# Mutating a minibinder against acyl carrier protein

The target is acyl carrier protein, the small acidic protein that holds growing acyl chains during fatty acid synthesis. The binder is a helical minibinder of 94 residues.

Target sequence: MASQLDFKELQELSAEILGIDPEQVQMDKSFQRDLAADSLDLVELIAAIEDKYDVELPDEELEKMKTIADLWKFLEQKTAERLEA

Starting binder: SAAGLSLAQRVRRLDWLLRLGADVFAEGDRRFERLLEEYREVKRAKEAGEISPEEGDERMFRITRAMFLDPKVEERVENDYLRRIYDRIMRILN

Here is the predicted structure of the unmutated complex.
């Protein structure tokens, strides 16, 4: 039941929140520059990510988060921490 | 939205939204401005450990609800960006 990380699931969630095609959601894409997300879009996306993956993204990490890869690395790190606990 | 958001999660998300729009809502509104000053002081006290996280969250939530109970705040929503912020805040408060 608990999801393993699946990039396709992240793509679909991000696309739903941002109102874009899932195929636009690629690792190298910037939320602001490439996906046209404004600050409110980002807040809504992060809330959805926290709900789906049962994580909390600290404000310090949120401020540094510019790309899909940044978000993915955060989720990978949180998943790895759970497995090692 | 996910059902069963804790008070702490509601307050975090309200705080994000307030950072995006509170100064605009406060402009020219002494009541809102005073509530925002009180909110910021409670937030500072919580972050400094002078009050418990639970007490801080309860007070921040209550102050935010007081900010937005006045229907005149909605009258100052003059563009789509502020509308989105306002509507999201109201959903979290309810």
């Amino acid at each position: 039941m608990a999801s393993q990380l699946d990039f396709k699931e992240l793509q679909e969630l991000s696309a739903e929140i941002l109102g874009i095609d899932p195929e636009q959601v690629q690792m190298d894409k910037s939320f602001q520059r490439d996906l046209a997300a404004d600050s409110l879009d980002l807040v809504e996306l992060i809330a959805a990510i926290e709900d789906k993956y049962d994580v909390e993204l600290p404000d310090e990490e949120l401020e540094k988060m510019k790309t899909i890869a940044d978000l993915w690395k955060f989720l990978e790190q949180k998943t790895a921490e759970r497995l090692e606990a | 939205s996910a059902a069963g958001l804790s008070l702490a999660q509601r307050v975090r998300r309200l705080d994000w939204l307030l950072r995006l729009g509170a100064d605009v809502f406060a402009e020219g509104d002494r009541r809102f401005e005073r509530l925002l000053e009180e909110y910021r002081e409670v937030k500072r006290a919580k972050e400094a450990g002078e009050i418990s996280p639970e007490e801080g969250d309860e007070r921040m939530f209550r102050i935010t609800r007081a900010m937005f109970l006045d229907p005149k705040v909605e009258e100052r929503v003059e563009n789509d960006y502020l509308r989105r912020i306002y509507d999201r805040i109201m959903r979290i408060l309810n």

The site on the target is largely helical. Leu40, Val43, Ile46, Ala47 and Leu62 provide nonpolar surface, with Ser39 at one end and a loop from Glu56 to Pro58 at the other. Around them lie the carboxylates of Asp38, Asp41, Glu44, Glu50, Asp51 and Asp59. The binder meets this surface with its first and fifth helices.

All structures and binding outcomes here are computer predictions, not measurements. Each round compares a mutant with the reference, the best design up to that point, which is initially the starting binder.

## Round 1: Trp16Phe

Trp16Phe, in the binder's first helix, is predicted to be severely damaging. The tryptophan lies against the target's Val43 and Ala47 and hydrogen bonds to Asp59, whereas the phenylalanine mutant cannot be placed reliably on the target. Phenylalanine keeps an aromatic ring but lacks the indole NH, which suggests that this position needs a hydrogen bond donor as well as bulk. The mutation is dropped.

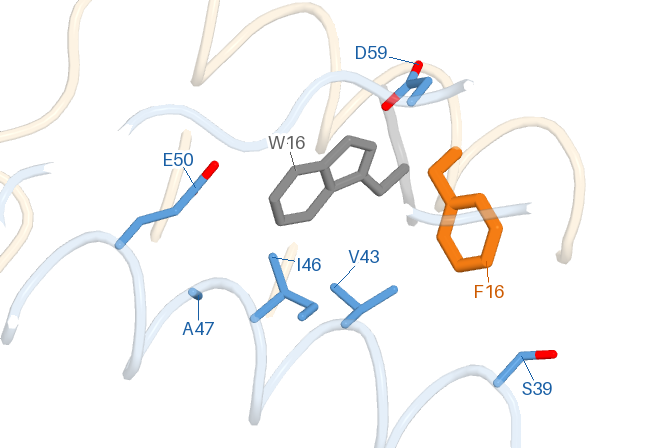
Trp16Phe beside target residues including Val43, Ala47 and Asp59, with the old side chain gray, the new one orange and the target's residues blue. These views use one predicted model apiece and draw its polar contacts as dashes; the text follows the consensus of the predictions, so the two can differ.

## Round 2: Arg12Ile

Predicted affinity is much lower with Arg12Ile, and the reference stands. One turn earlier on the same helix, Arg12 forms a salt bridge with the target's Glu50 and a hydrogen bond to the backbone of Leu57. A short, branched hydrocarbon can do neither, which probably explains why no dependable complex emerges.

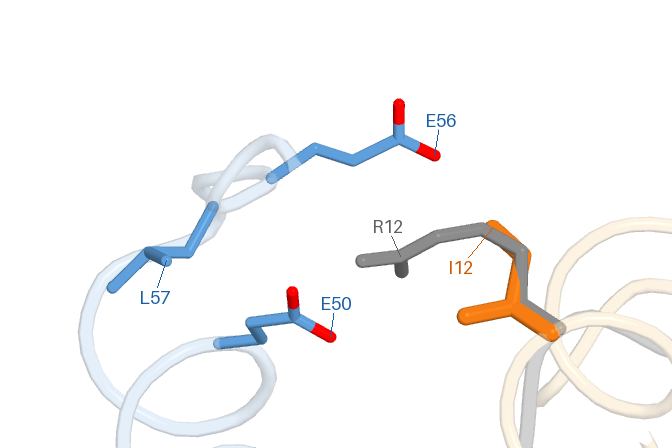
Arg12Ile, with the mutant overlaid on the earlier design's pose, near target Glu50, Glu56 and Leu57.

## Round 3: Arg84Lys

Arg84Lys, in the fifth helix, is expected to reduce affinity. The arginine pairs with the target's Asp38 and Asp41 while resting on Leu40. Lysine keeps only the Leu40 contact, and a new touch between binder Trp16 and target Leu62 does not compensate. Since the charge is unchanged, the likely difference is geometry: a broad guanidinium can span neighboring carboxylates more readily than a single amino group. Arg84 stays.

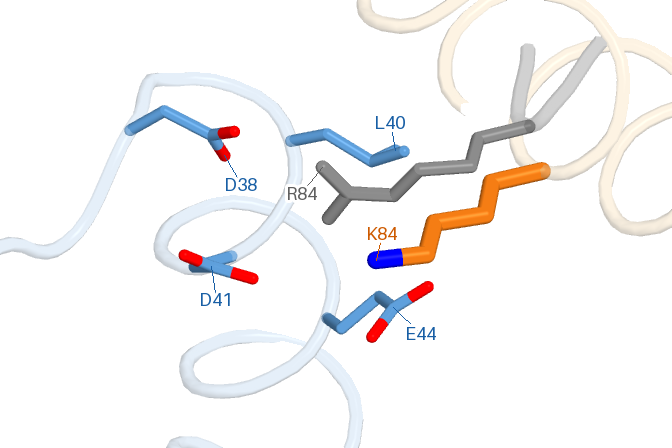
Arg84Lys with target Asp38, Leu40, Asp41 and Glu44.

## Round 4: Arg13Glu

Arg13Glu is predicted to be highly damaging and is discarded. In the first helix, Arg13 lies over the target's Ala47, hydrogen bonds to its backbone and forms salt bridges with Glu50 and Asp51. The mutant has no trustworthy binding pose, presumably because reversing the charge turns attraction to those carboxylates into repulsion.

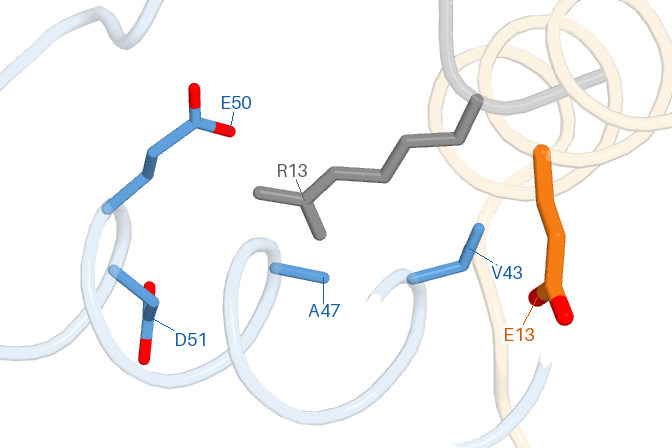
Arg13Glu with target Val43, Ala47, Glu50 and Asp51.

## Round 5: Arg88Gln

Arg88Gln is predicted to be tolerated, with no clear gain or loss. This fifth-helix residue trades its salt bridge with the target's Glu44 for a hydrogen bond and close packing against the same glutamate. Elsewhere, binder Trp16 picks up target Leu62, and binder Arg84 loses its pairing with Asp38. A neutral amide seems an adequate partner for Glu44, but the reference is unchanged.

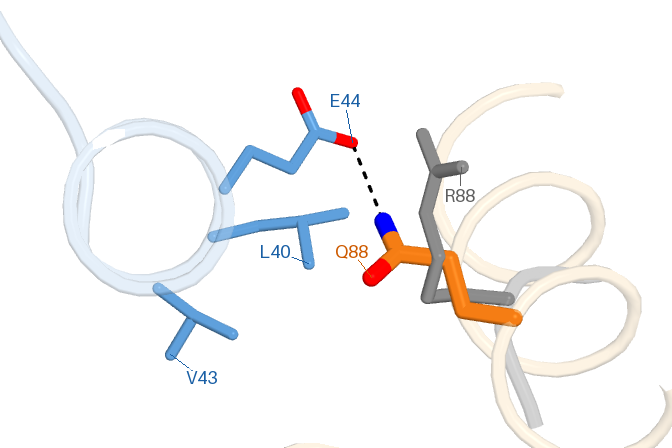
Arg88Gln with target Leu40, Val43 and Glu44.

## Round 6: Trp16Arg

Trp16Arg is expected to enhance affinity. Where tryptophan touches the target's Val43 and Ala47 and hydrogen bonds to Asp59, arginine packs against Val43 and Leu62, forms salt bridges with Glu50 and Asp59, and hydrogen bonds to the Leu57 backbone. Binder Arg12 gives up its own bond to that backbone, and binder Leu17 comes into contact with Val43.

Arginine appears to suit the mixed chemistry here, with its aliphatic stem covering nonpolar surface and its charged tip reaching the acids beyond. This mutant becomes the reference.

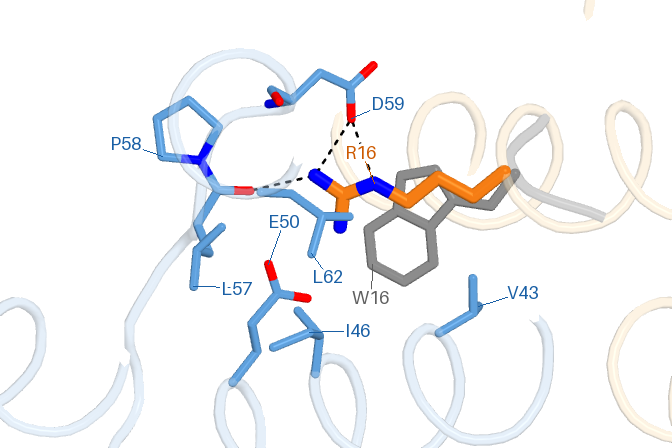
Trp16Arg among target residues including Val43, Glu50, Leu57, Asp59 and Leu62.

## Round 7: Arg16Val

With Arg16Val, predicted affinity falls far below that of the new reference, and the modelled docking becomes unreliable. Valine is nonpolar, like the target's Val43 and Leu62, but it is short and offers nothing to Glu50, Asp59 or the Leu57 backbone. As with phenylalanine, hydrophobic character alone seems insufficient. Arg16 is retained.

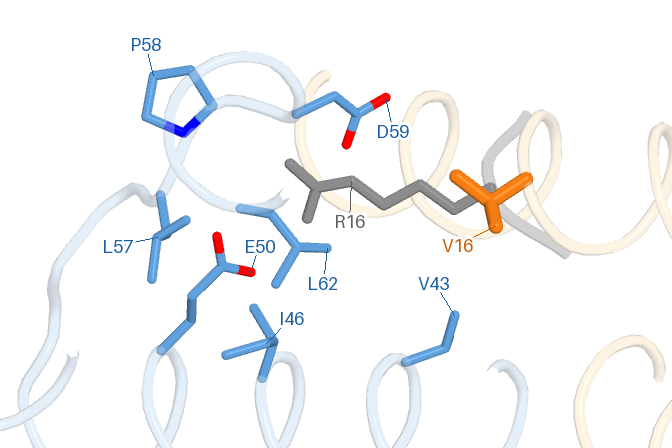
Arg16Val with target Val43, Glu50, Leu57, Asp59 and Leu62 among the residues drawn.

## Round 8: Arg88Lys

Arg88Lys leaves predicted affinity essentially unchanged and is not adopted. Lysine rests against the target's Glu44 without making the arginine's salt bridge, while binder Arg13 recovers a hydrogen bond to the Ala47 backbone. The ion pair at position 88 therefore looks dispensable, in contrast to position 84, where the same substitution is costly.

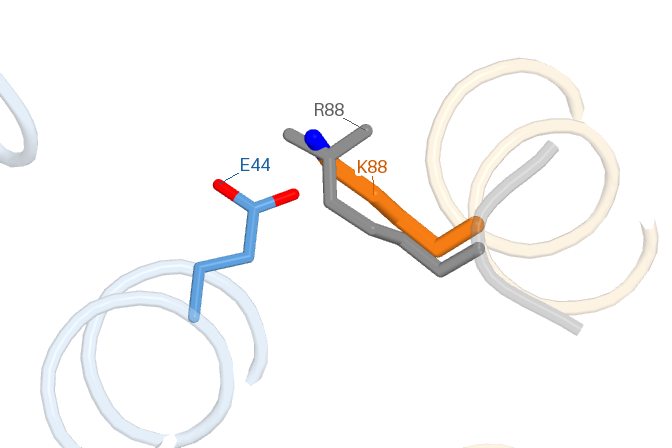
Arg88Lys beside target Glu44.

## Round 9: Ile85Arg

Ile85Arg is expected to reduce affinity sharply. Ile85 sits in the fifth helix against the target's Leu40, which binder Leu20, Tyr81 and Arg84 also touch. With arginine there, the prediction no longer settles on a credible complex. The target is acidic overall, but this particular partner is a hydrocarbon, and a long charged side chain probably disrupts the packing around it. Ile85 stays.

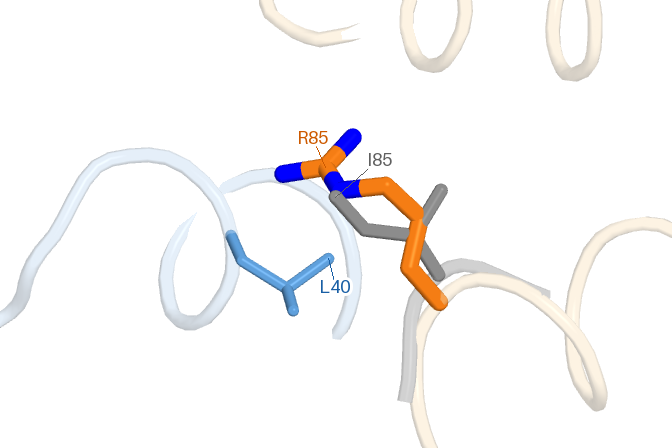
Ile85Arg near target Leu40, with the mutant superimposed on the earlier design's pose.

## Round 10: Arg16Ala

Predicted affinity is far lower for Arg16Ala, which is also dropped. A methyl group cannot reproduce the arginine's packing on target Val43 and Leu62 or its polar bonds to Glu50, Asp59 and Leu57, and the binder's placement becomes uncertain. Of the residues tried at position 16, only tryptophan and arginine support a well-defined complex, and both are large and can donate a hydrogen bond to Asp59.

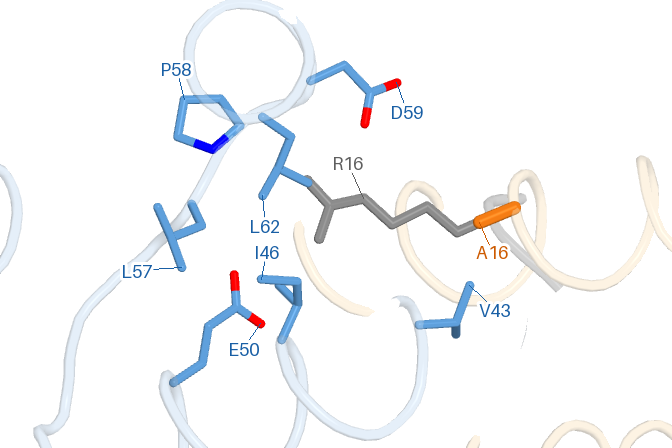
Arg16Ala with the surrounding target residues, including Val43, Glu50, Leu57, Asp59 and Leu62.

## Round 11: Leu20His

Leu20His is predicted to be strongly damaging, so the leucine remains. From the first helix, Leu20 covers the target's Ser39, Leu40 and Val43. Histidine touches only Ser39, to which it makes a hydrogen bond. Binder Leu17 also loses Val43, although Arg13 gains a bond to the Ala47 backbone. The new polar contacts appear to be poor compensation for the lost hydrophobic packing.

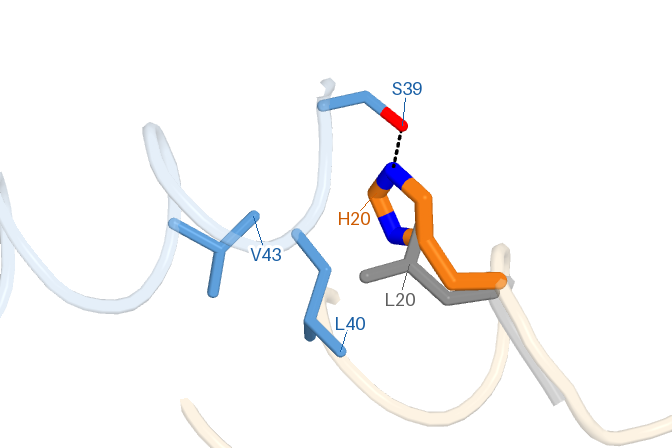
Leu20His with target Ser39, Leu40 and Val43.

## Round 12: Leu17Asp

A large loss of affinity is predicted for Leu17Asp. Leu17, also in the first helix, leans on the target's Val43, and the aspartate mutant yields no convincing bound arrangement. Aspartate removes that nonpolar contact and brings negative charge toward an acidic protein. It is also a poor helix former, and these possible causes cannot be separated here. The reference stands.

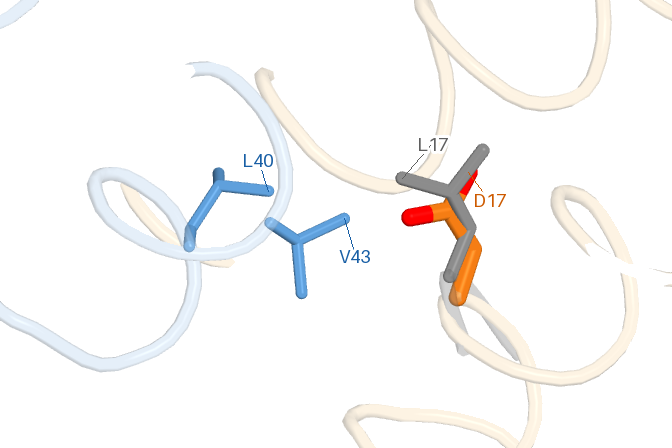
Leu17Asp with target Leu40 and Val43.

## Round 13: Gln9Tyr

Gln9Tyr is expected to reduce affinity greatly and is not kept. Gln9, early in the first helix, only grazes Glu56 in the target's loop, while tyrosine packs against it. The contacts do not explain so large a loss, though they do show that closer packing need not mean better predicted binding.

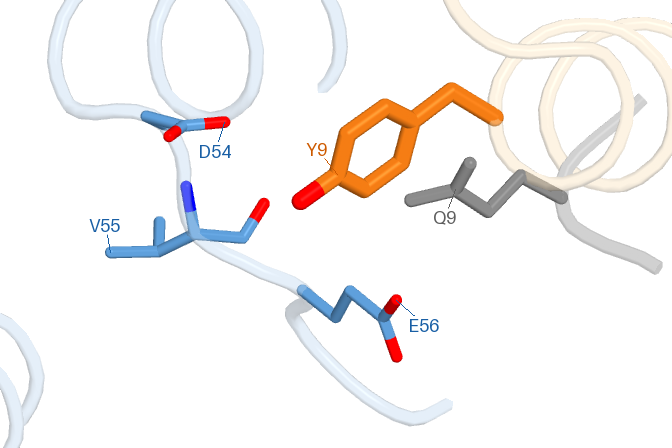
Gln9Tyr beside target Asp54, Val55 and Glu56.

## Round 14: Tyr81Phe

Tyr81Phe is predicted to be tolerated, scarcely differing from the reference. Both rings pack from the fifth helix onto the target's Leu40, so the hydroxyl seems to contribute little. With no clear advantage to the change, Tyr81 is retained.

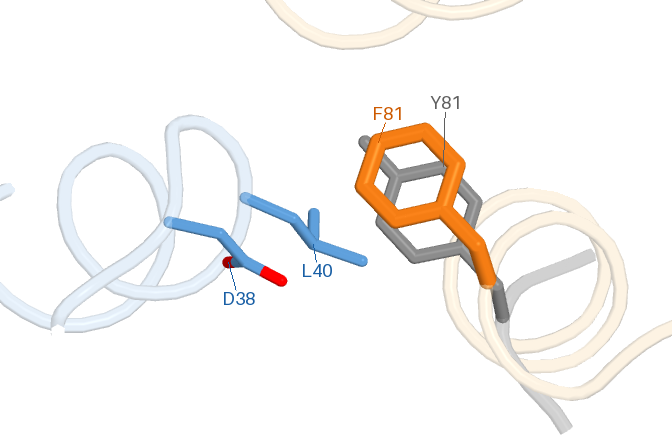
Tyr81Phe with target Asp38 and Leu40.

## Round 15: Arg88Gln

Arg88Gln, now made in the binder carrying Arg16, is predicted to be advantageous. As in round 5, the salt bridge to the target's Glu44 gives way to a hydrogen bond and packing. The local exchange is the same, so it does not explain why the mutation is neutral alongside Trp16 and favorable alongside Arg16. Its value evidently depends on the rest of the design. The double mutant becomes the reference.

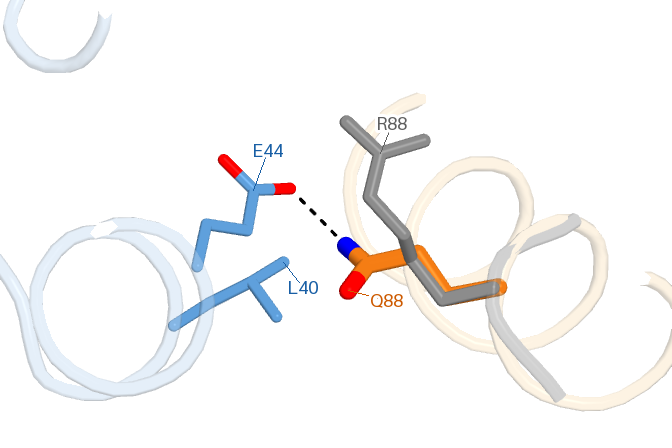
Arg88Gln with target Leu40 and Glu44.

## Round 16: Gln88Tyr

Predicted affinity is lower with Gln88Tyr. Tyrosine still lies against the target's Glu44 but does not hydrogen bond to it, and across the interface binder Gln9 loses both its hydrogen bond and its packing with Glu56. The rigid ring may fit less well than a flexible side chain, although the distant loss could also contribute. Gln88 stays.

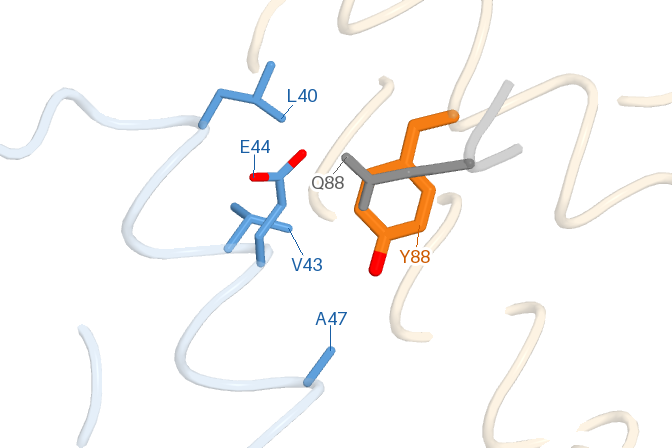
Gln88Tyr with target Leu40, Val43, Glu44 and Ala47.

## The resulting design

The best design carries Trp16Arg and Arg88Gln. Its predicted affinity is much higher than that of the starting binder, and its interface is modelled with confidence.

Final binder: SAAGLSLAQRVRRLDRLLRLGADVFAEGDRRFERLLEEYREVKRAKEAGEISPEEGDERMFRITRAMFLDPKVEERVENDYLRRIYDQIMRILN

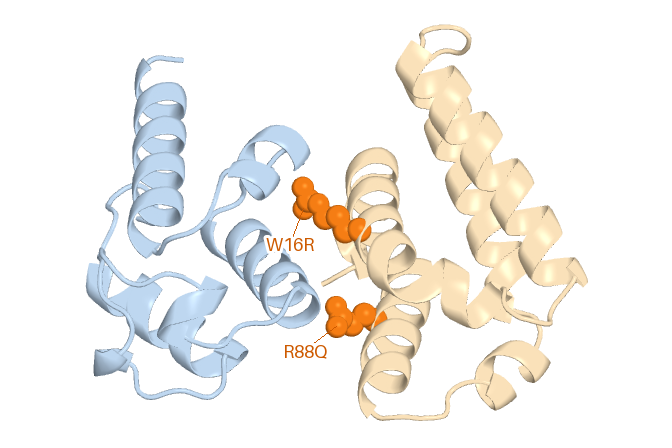
The whole final complex, with the target pale blue, the binder pale orange and the side chains that differ from the start as orange spheres.

## What this target wants from a binder

The predictions favor nonpolar packing on the target's Leu40 and Val43, with arginines reaching the surrounding carboxylates. On the binder's first helix, Arg12 pairs with Glu50 and Glu56, and Arg13 with Glu50 and Asp51. Position 16 does best with arginine, which joins Glu50, Asp59 and the Leu57 backbone while covering Val43 and Leu62. Arg19 also pairs with Asp59, and binder Asp15 sits close to that same negative charge, but neither position is tested.

The hydrophobic contact favors leucine at binder positions 17 and 20, isoleucine at 85 and either tyrosine or phenylalanine at 81. Position 84, which finally pairs with target Asp41 and Glu44, prefers arginine to lysine. At 88, glutamine is favored once Arg16 is present, so not every target carboxylate needs an opposing charge from its nearest neighbor.

The predictions argue against nonpolar replacements at binder positions 12 and 16, an acid at 13, polar or charged residues at 17, 20 and 85, and tyrosine at 9 or 88. Even on this acidic target, added positive charge is favored only where it can reach a carboxylate without disturbing the nonpolar packing.